# Designing a minibinder against QueC

The target is the queuosine biosynthesis protein QueC from Micromonospora.

Target sequence: MPRVAVPENGQLALNPALTPARVAACSTRSVHPHTLSLLNELIRSVGGEVSLVNPYLHLTKGEVCQHALTAGLPPAVLTGATVSCGHPPRDRSEFHCGHCYPCLVRRSGLLAAIGADDTPYAKDVWSLPDDLDAAADRRALHRWLSRRFGVRDLFTDMPLPDGLDLCPLLQVVERGRAELATLFARHGQPVPSSR

Starting binder sequence: GFEKSLALAQRYFGLEGAREARYEEENMIIVVFLAKDDKGRTRLYILFYNKDLLQAWLQVFVIDNDDGDSVVSATLYYVDDDDDDIYLLSSN

The predicted pose of the binder on its target:
């Protein structure tokens, strides 16, 4: 059966809940393994002969960016021609908001792969007061990074397909958390190490 | 709501007669359509509706069946039932 790639880094594909009360707050989990399994079943039921796969499920955002650079994509194109923001623009510029979870993952990935992030963001998320709604994802993510992440967290609020190897899923989330922790430390908000 | 978002997507892309399948769970609805374009390529439409956010997105793949079913394009749209319009978010 032919495969159609729906690429997304493992951190955003799995999109673990950042707080107990919040599920998929900033994204639809459209490429989560459970969602892809459902989509492939629906495709077959309408006579479709293709399967959707995420080739980057086991890669962090930084690793996906590095793969693009290794394949010859110029860093300026990676920064200037891609959009990661979770707030869809209406009749406006395609600027990144800079404060949503996908923007924070973008920031961590570009930092890891290029050492810098020249994306023009609408807000400087690091200067926002903690009590603003625009700082909510930053706060939730910092708190989430301060907690341990274990195998049970992979399926707290969304199941996983049978036969899926959980080890590389845990590992990609842990490496993505390390990229994000480096980002926060770079901006004066280090995350305590947890073992 | 969902029905308005679905009707908008169907009208915008001419999908009223296309093969469709639906899946619904507590917080989301997924609708898949399969169609052909005028060059005989497969067009796969996937409508996502988030019941918590009351928002819809539409992913469209164009697949060339003649050579290994390669993806010719992948396009993501936002379906705005308030404005009765659909907006391009990204294209590969």
């Amino acid at each position: 059966m032919p495969r159609v790639a729906v690429p997304e880094n493992g951190q955003l594909a799995l999109n673990p809940a950042l707080t107990p009360a919040r599920v998929a707050a900033c994204s639809t989990r459209s490429v989560h393994p459970h969602t892809l399994s459902l989509l492939n079943e629906l495709i077959r039921s309408v006579g479709g002969e293709v399967s959707l796969v995420n080739p980057y499920l086991h890669l962090t955002k930084g690793e996906v960016c590095q793969h693009a650079l290794t394949a010859g994509l110029p860093p300026a194109v990676l920064t200037g021609a891609t959009v990661s923001c979770g707030h869809p623009p209406r009749d406006r510029s395609e600027f990144h908001c800079g404060h949503c979870y996908p923007c924070l993952v973008r920031r961590s990935g570009l930092l890891a792969a290029i050492g810098a992030d020249d994306t023009p963001y609408a807000k400087d998320v690091w200067s926002l007061p903690d009590d603003l709604d625009a700082a909510a994802d930053r706060r939730a993510l910092h708190r989430w990074l301060s907690r341990r992440f274990g195998v049970r967290d992979l399926f707290t609020d969304m199941p996983l397909p049978d036969g899926l190897d959980l080890c590389p899923l845990l590992q990609v989330v842990e490496r993505g958390r390390a990229e994000l922790a480096t980002l926060f430390a770079r901006h004066g908000q280090p995350v305590p190490s947890s073992r | 709501g969902f029905e308005k978002s679905l009707a908008l997507a169907q009208r915008y892309f001419g999908l009223e007669g296309a093969r469709e399948a639906r899946y619904e769970e507590e917080n989301m609805i997924i609708v898949v359509f399969l169609a052909k374009d005028d060059k005989g390529r497969t067009r796969l439409y996937i409508l996502f509706y988030n019941k918590d956010l009351l928002q819809a997105w539409l992913q469209v793949f164009v697949i060339d069946n003649d050579d290994g079913d390669s993806v010719v394009s992948a396009t993501l749209y936002y379906v705005d039932d308030d404005d009765d319009d659909i907006y391009l978010l990204s294209s590969n």

Every structure and binding outcome described here comes from computational prediction, not measurement.

## L44W

With L44W, predicted binding falls sharply. In the starting design, Leu44 on the binder's third strand rests against Ile43 in a target helix. With tryptophan there, the binder can no longer be placed reliably on the target. The likely reading is that the large, rigid indole does not fit a space that suits leucine. The starting sequence remains the working design.

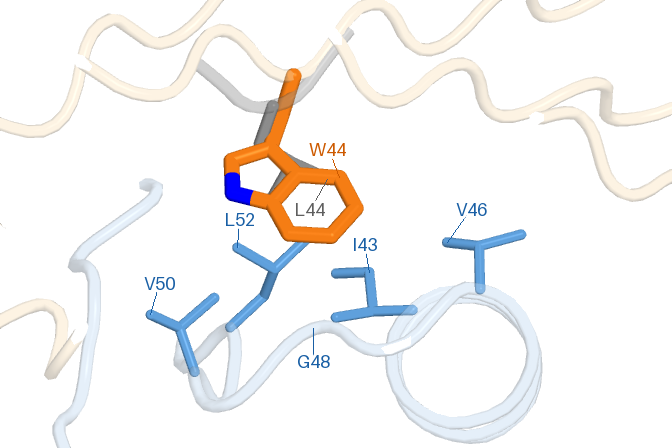
L44W near target Ile43, Val46, Val50 and Leu52, with the old side chain in gray, the new one in orange and target residues in blue. In every panel, a dashed line is a polar contact in that particular model; a bond that most other predictions lack is treated as absent in the text.

## F48Y

The F48Y mutant is predicted to be affinity-lowering. Phe48, also on the binder's third strand, lies against target Ser30 and Leu39. Tyrosine keeps Ser30 but loses Leu39, and binder Trp57 comes away from target Thr28. The replacement adds only a hydroxyl, which may crowd the site or be costly to bury without a hydrogen-bond partner. Phenylalanine stays.

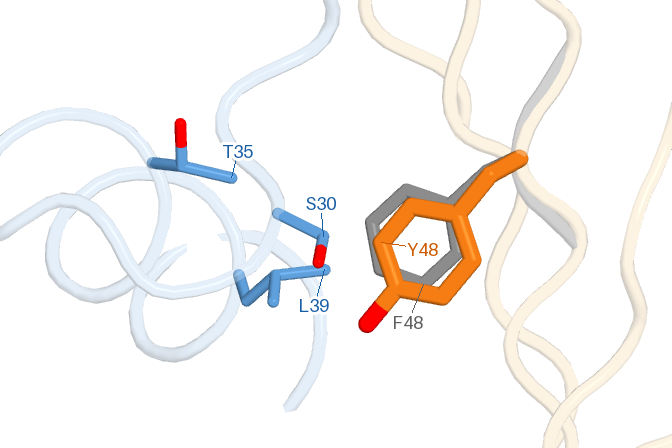
F48Y beside target Ser30, Thr35 and Leu39.

## R22K and F48Y

R22K and F48Y together are expected to weaken binding. Binder position 22, on the first strand, only grazes target Leu42 as either arginine or lysine. This time Tyr48 retains both Ser30 and Leu39 of the target, so losing Leu39 cannot be a general explanation for the tyrosine mutants. Suspicion falls on the replacement they share, but the contacts do not show why, and neither change is kept.

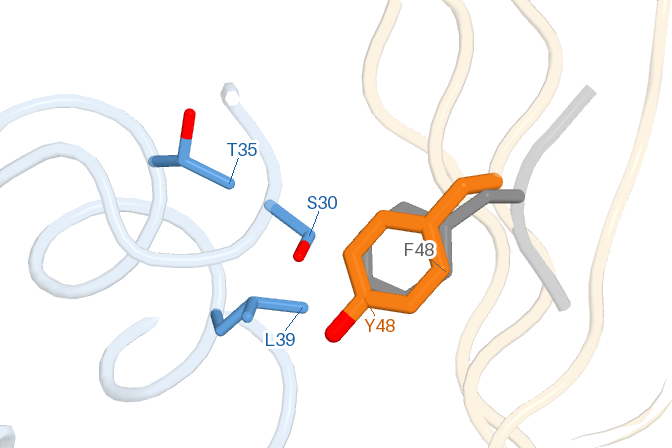
F48Y in the double mutant, with target Ser30, Thr35 and Leu39.

## R22I and I46E

Modelled binding drops a long way with R22I and I46E. Binder Arg22 is marginal to the interface, whereas Ile46, on the third strand, sits against target Leu39. The mutant has no trustworthy bound arrangement from which to read new contacts. A charged glutamate facing a hydrophobic helix is the more plausible cause, although the replacements are not separated. Both are discarded.

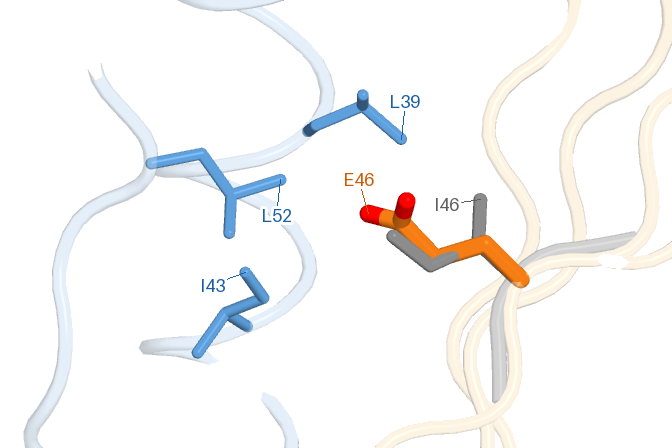
I46E laid onto the earlier design's pose, near target Leu39, Ile43 and Leu52.

## E20S and Y23K

The mutant carrying E20S and Y23K is computed to be affinity-enhancing. Both replacements lie on the binder's first strand. Position 20 skims target Val46 before and after, and Lys23 lies against target Leu38 and Leu42 just as tyrosine does. Lysine can manage this because its charge sits at the end of a long hydrocarbon stem.

The gains appear nearby: binder Glu25 now meets target Leu38, and binder Met28 meets target Thr35. This suggests that the edge of the sheet settles better along the helix, though neither replacement can be credited alone. Both enter the working design.

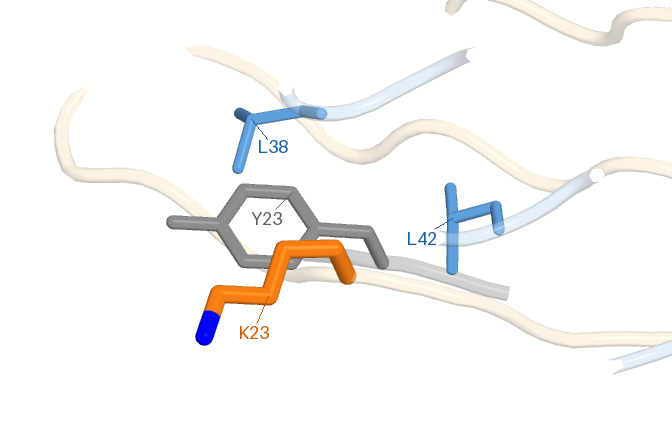
Y23K alongside target Leu38 and Leu42.

## S70Q

S70Q is expected to leave binding as it is. At this position on the binder's fifth strand, neither serine nor glutamine makes lasting contact with the target. Exchanging polar side chains here presumably changes little that QueC encounters, and the working design keeps Ser70.

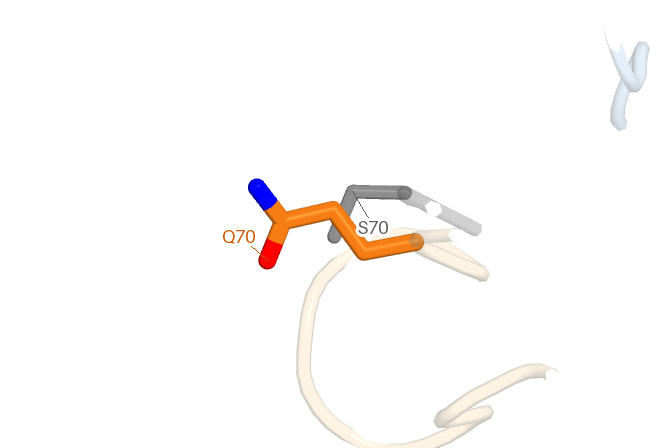
S70Q, with no target residue near enough to be drawn.

## F61Q and Y87F

With F61Q and Y87F, predicted binding goes down steeply. Phe61, on the binder's fourth strand, presses on target Val6, while glutamine only brushes target Val4, Ala5 and Val6. Binder position 87, on the sixth strand, scarcely reaches target Arg90 with either ring. Elsewhere, binder Leu44 gains target Leu52 and binder Met28 loses target Thr35.

Trading an aromatic face for a polar amide beside these valines probably does the damage, but Y87F cannot be excluded. Neither replacement is carried forward.

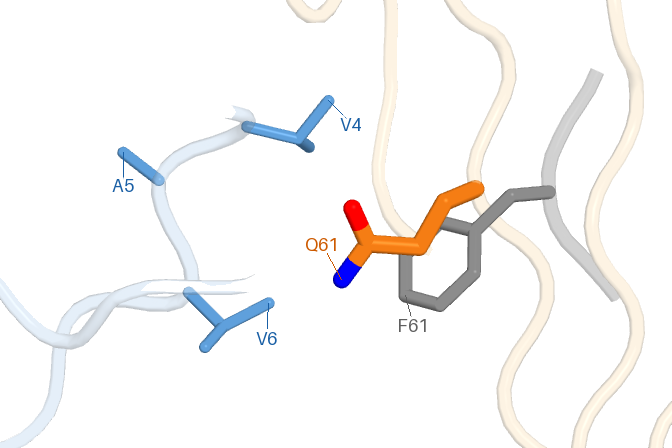
F61Q next to target Val4, Ala5 and Val6.

## L53E

The prediction classes L53E as affinity-preserving. Leu53, in a binder loop, makes only glancing contact with target Ala25, and glutamate has no regular partner. There seems to be little packing to lose, and a charge on a loop can often remain in water. Leu53 is retained.

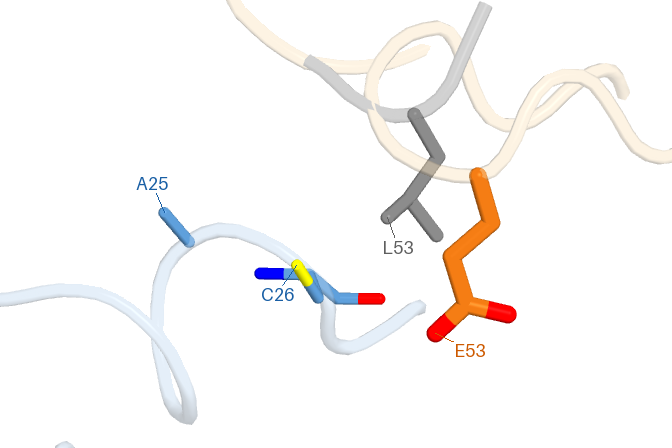
L53E near target Ala25 and Cys26.

## L89D

L89D is expected to make no appreciable difference to binding. Leu89, on the binder's sixth strand, touches target Pro88 in the starting design but has no persistent contact in the working design. Aspartate just reaches that proline. The position appears peripheral enough to tolerate a charge, and the replacement is not adopted.

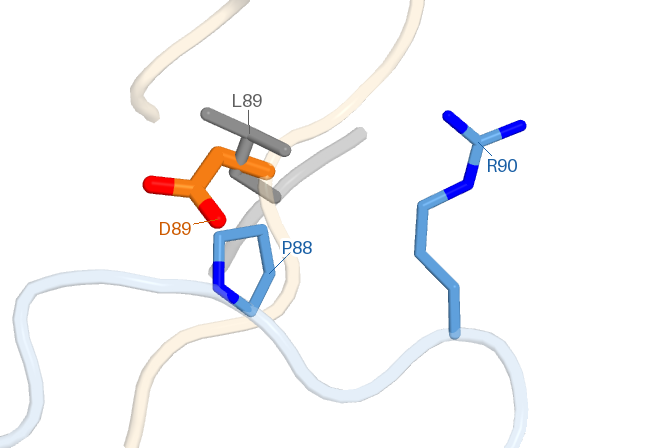
L89D with target Pro88 and Arg90.

## D52N

Computed binding stays put with D52N. Asp52, in a binder loop, rests against target Ala24 and Ala25, and asparagine lets go of them. Those contacts apparently contribute little, and alanines offer no complementary charge for an aspartate. The working design keeps Asp52.

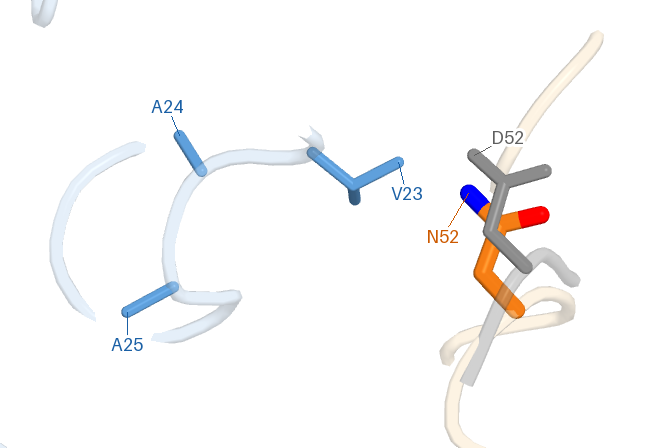
D52N beside target Val23, Ala24 and Ala25.

## F48W

F48W comes out of the prediction as affinity-lowering. The binder's new tryptophan keeps phenylalanine's contacts with target Ser30 and Leu39 and adds Cys26 and Thr35. Meanwhile, binder Met28 loses its own contact with target Thr35, so the larger ring may gain ground at a neighbor's expense. Touching more of the target need not mean fitting it better. Taken with the tyrosine mutants, this suggests that the site disfavors rings bulkier than that of Phe48, which stays.

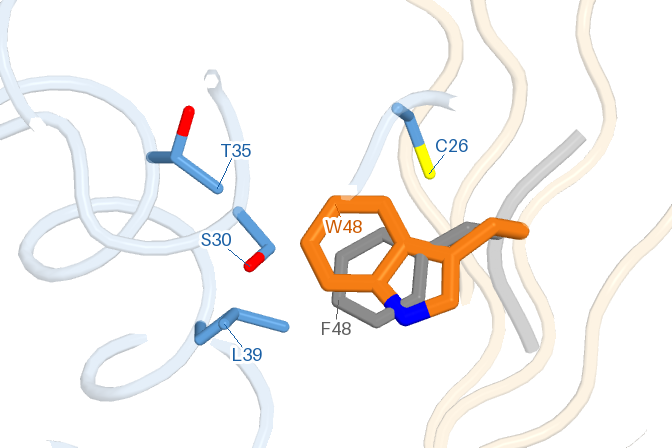
F48W among target Cys26, Ser30, Thr35 and Leu39.

## N50D

With N50D, predicted binding rises greatly. Asn50, on the binder's third strand, only grazes target Ser27 and Thr28. Aspartate is nearly the same size but negatively charged, and it forms a salt bridge with target Arg29.

The surroundings change too. Binder Asn27 now lies against that arginine and hydrogen-bonds to the backbone of target Asp157, and binder Met28 reaches target Met158, although binder Phe48 gives up target Leu39. The charge pair plausibly holds the arginine's loop where other binder residues can engage it. N50D joins E20S and Y23K in the working design.

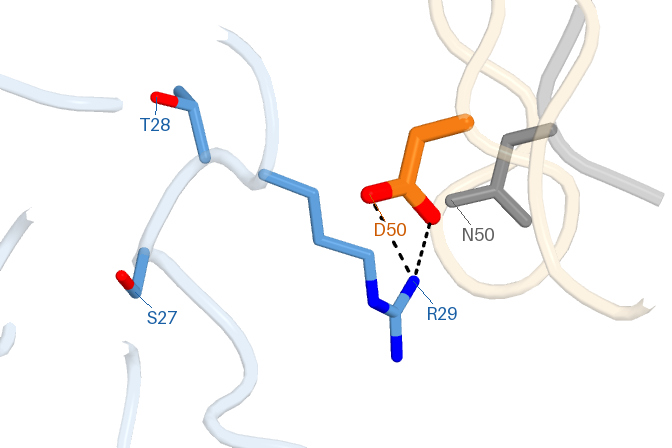
N50D with target Ser27, Thr28 and Arg29.

## D52K

D52K is expected to weaken binding. In the new working design, binder Asp52 also forms a salt bridge with target Arg29. Lysine removes that pairing and finds no stable partner, perhaps because the arginine repels it. Binder Asn27 loses target Arg29 and binder Ala21 loses target Leu42, while binder Phe48 regains target Leu39.

Asp52 is kept. Its charge seems dispensable in the earlier D52N mutant, but that comparison predates the salt bridge, so a position's role can depend on its neighbors.

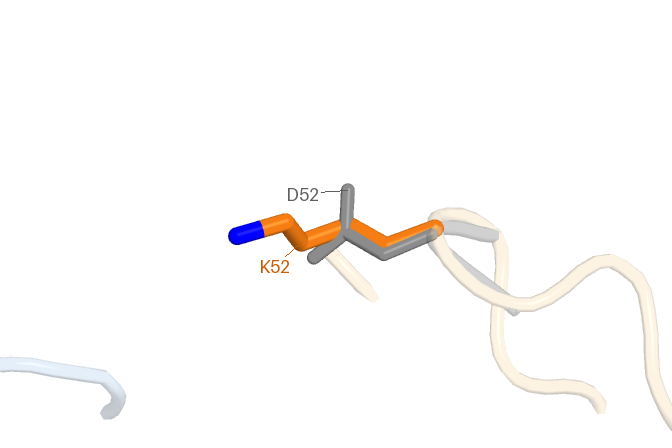
D52K with the old binder laid onto the new pose and no target residue close enough to be drawn.

## D83K

The D83K mutant is modelled as affinity-preserving. Asp83, in a binder loop, pairs with target Arg90 in the starting design but has no dependable contact in the working design. Lysine lies against that arginine, bringing like charges together. Packing may offset the repulsion, or water may screen it; the contacts do not settle which. Asp83 remains.

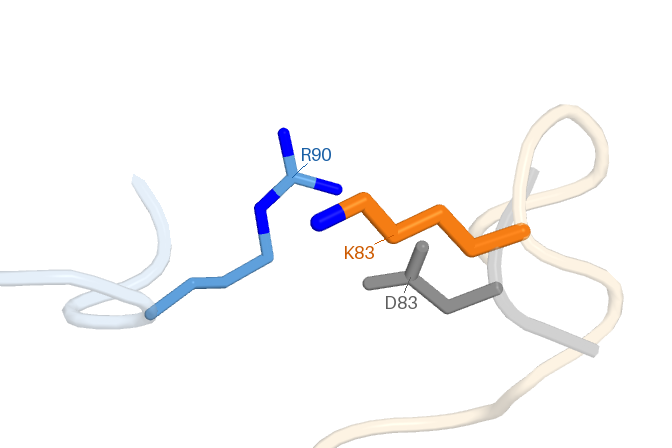
D83K next to target Arg90.

## N27W

N27W is expected to reduce binding. Asn27, in a binder loop, touches target Arg29 and hydrogen-bonds to the backbone of target Asp157. Tryptophan exchanges these interactions for contact with target Met158.

Binder Met28 in turn loses that methionine, binder Ala21 loses target Leu42, and binder Phe48 shifts from target Arg29 to Leu39. Binder Trp57 gains target Thr28. A small polar side chain appears to suit this junction of target loops better than a broad ring, and Asn27 stays.

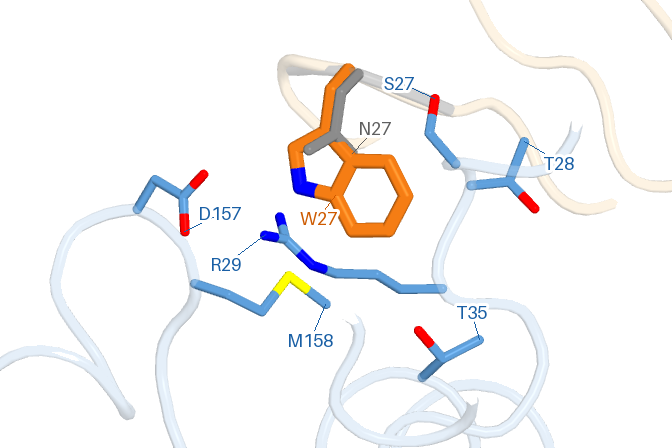
N27W among target Arg29, Thr35, Asp157 and Met158.

## W57Y

Predicted binding holds about level with W57Y. Trp57, on the binder's fourth strand, has no consistent target partner in the working design, and tyrosine merely skims target Gly86. Neither ring seems to bear much of the interface, so the working design is unchanged.

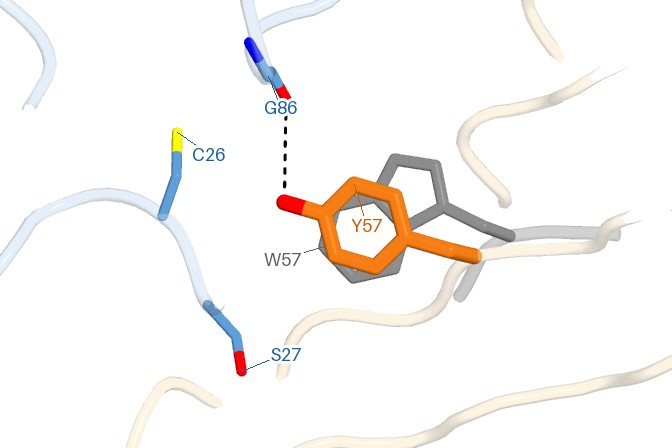
W57Y near target Cys26, Ser27 and Gly86.

## The final design

The best design overall carries E20S, Y23K and N50D. It is predicted to bind far better than the starting design, and its interface is modelled with confidence.

Final binder sequence: GFEKSLALAQRYFGLEGARSARKEEENMIIVVFLAKDDKGRTRLYILFYDKDLLQAWLQVFVIDNDDGDSVVSATLYYVDDDDDDIYLLSSN

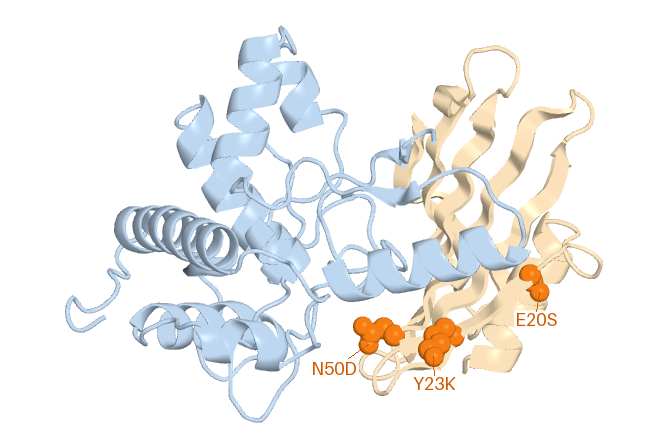
The whole final complex, with the target in pale blue, the binder in pale orange and the side chains changed by E20S, Y23K and N50D as orange spheres.

## What this target wants from a binder

The predictions favor a hydrophobic sheet face against the target helix bearing Leu38, Leu39, Leu42, Ile43 and Val46. Binder Ala21, Ile30, Val32, Leu34, Leu44 and Ile46 supply small to medium aliphatic side chains, with Arg19 and Lys23 also lying along the helix. Tryptophan at binder position 44 is strongly disfavored, and a negative charge at 46 probably is too. At binder position 48, phenylalanine is preferred over both tyrosine and tryptophan.

A neighboring hydrophobic patch, target Val4, Val6 and Val50, is covered by binder Phe61, Ile63 and Val71. The predictions support keeping position 61 nonpolar, though the evidence comes from a double mutant.

The clearest polar preference is for negative charge around target Arg29, supplied by binder Asp50 and Asp52. Nearby, the compact amide of binder Asn27 reaches the target backbone. Lysine at 52 and tryptophan at 27 are both best avoided. Binder Asp80 also pairs with target Arg90, but its contribution is untested.

Binder positions 53, 57, 70, 83 and 89 tolerate the replacements tried without predicted gain. Overall, the predictions favor preserving the fitted hydrophobic face, avoiding extra bulk within it, and placing acidic side chains within reach of target Arg29.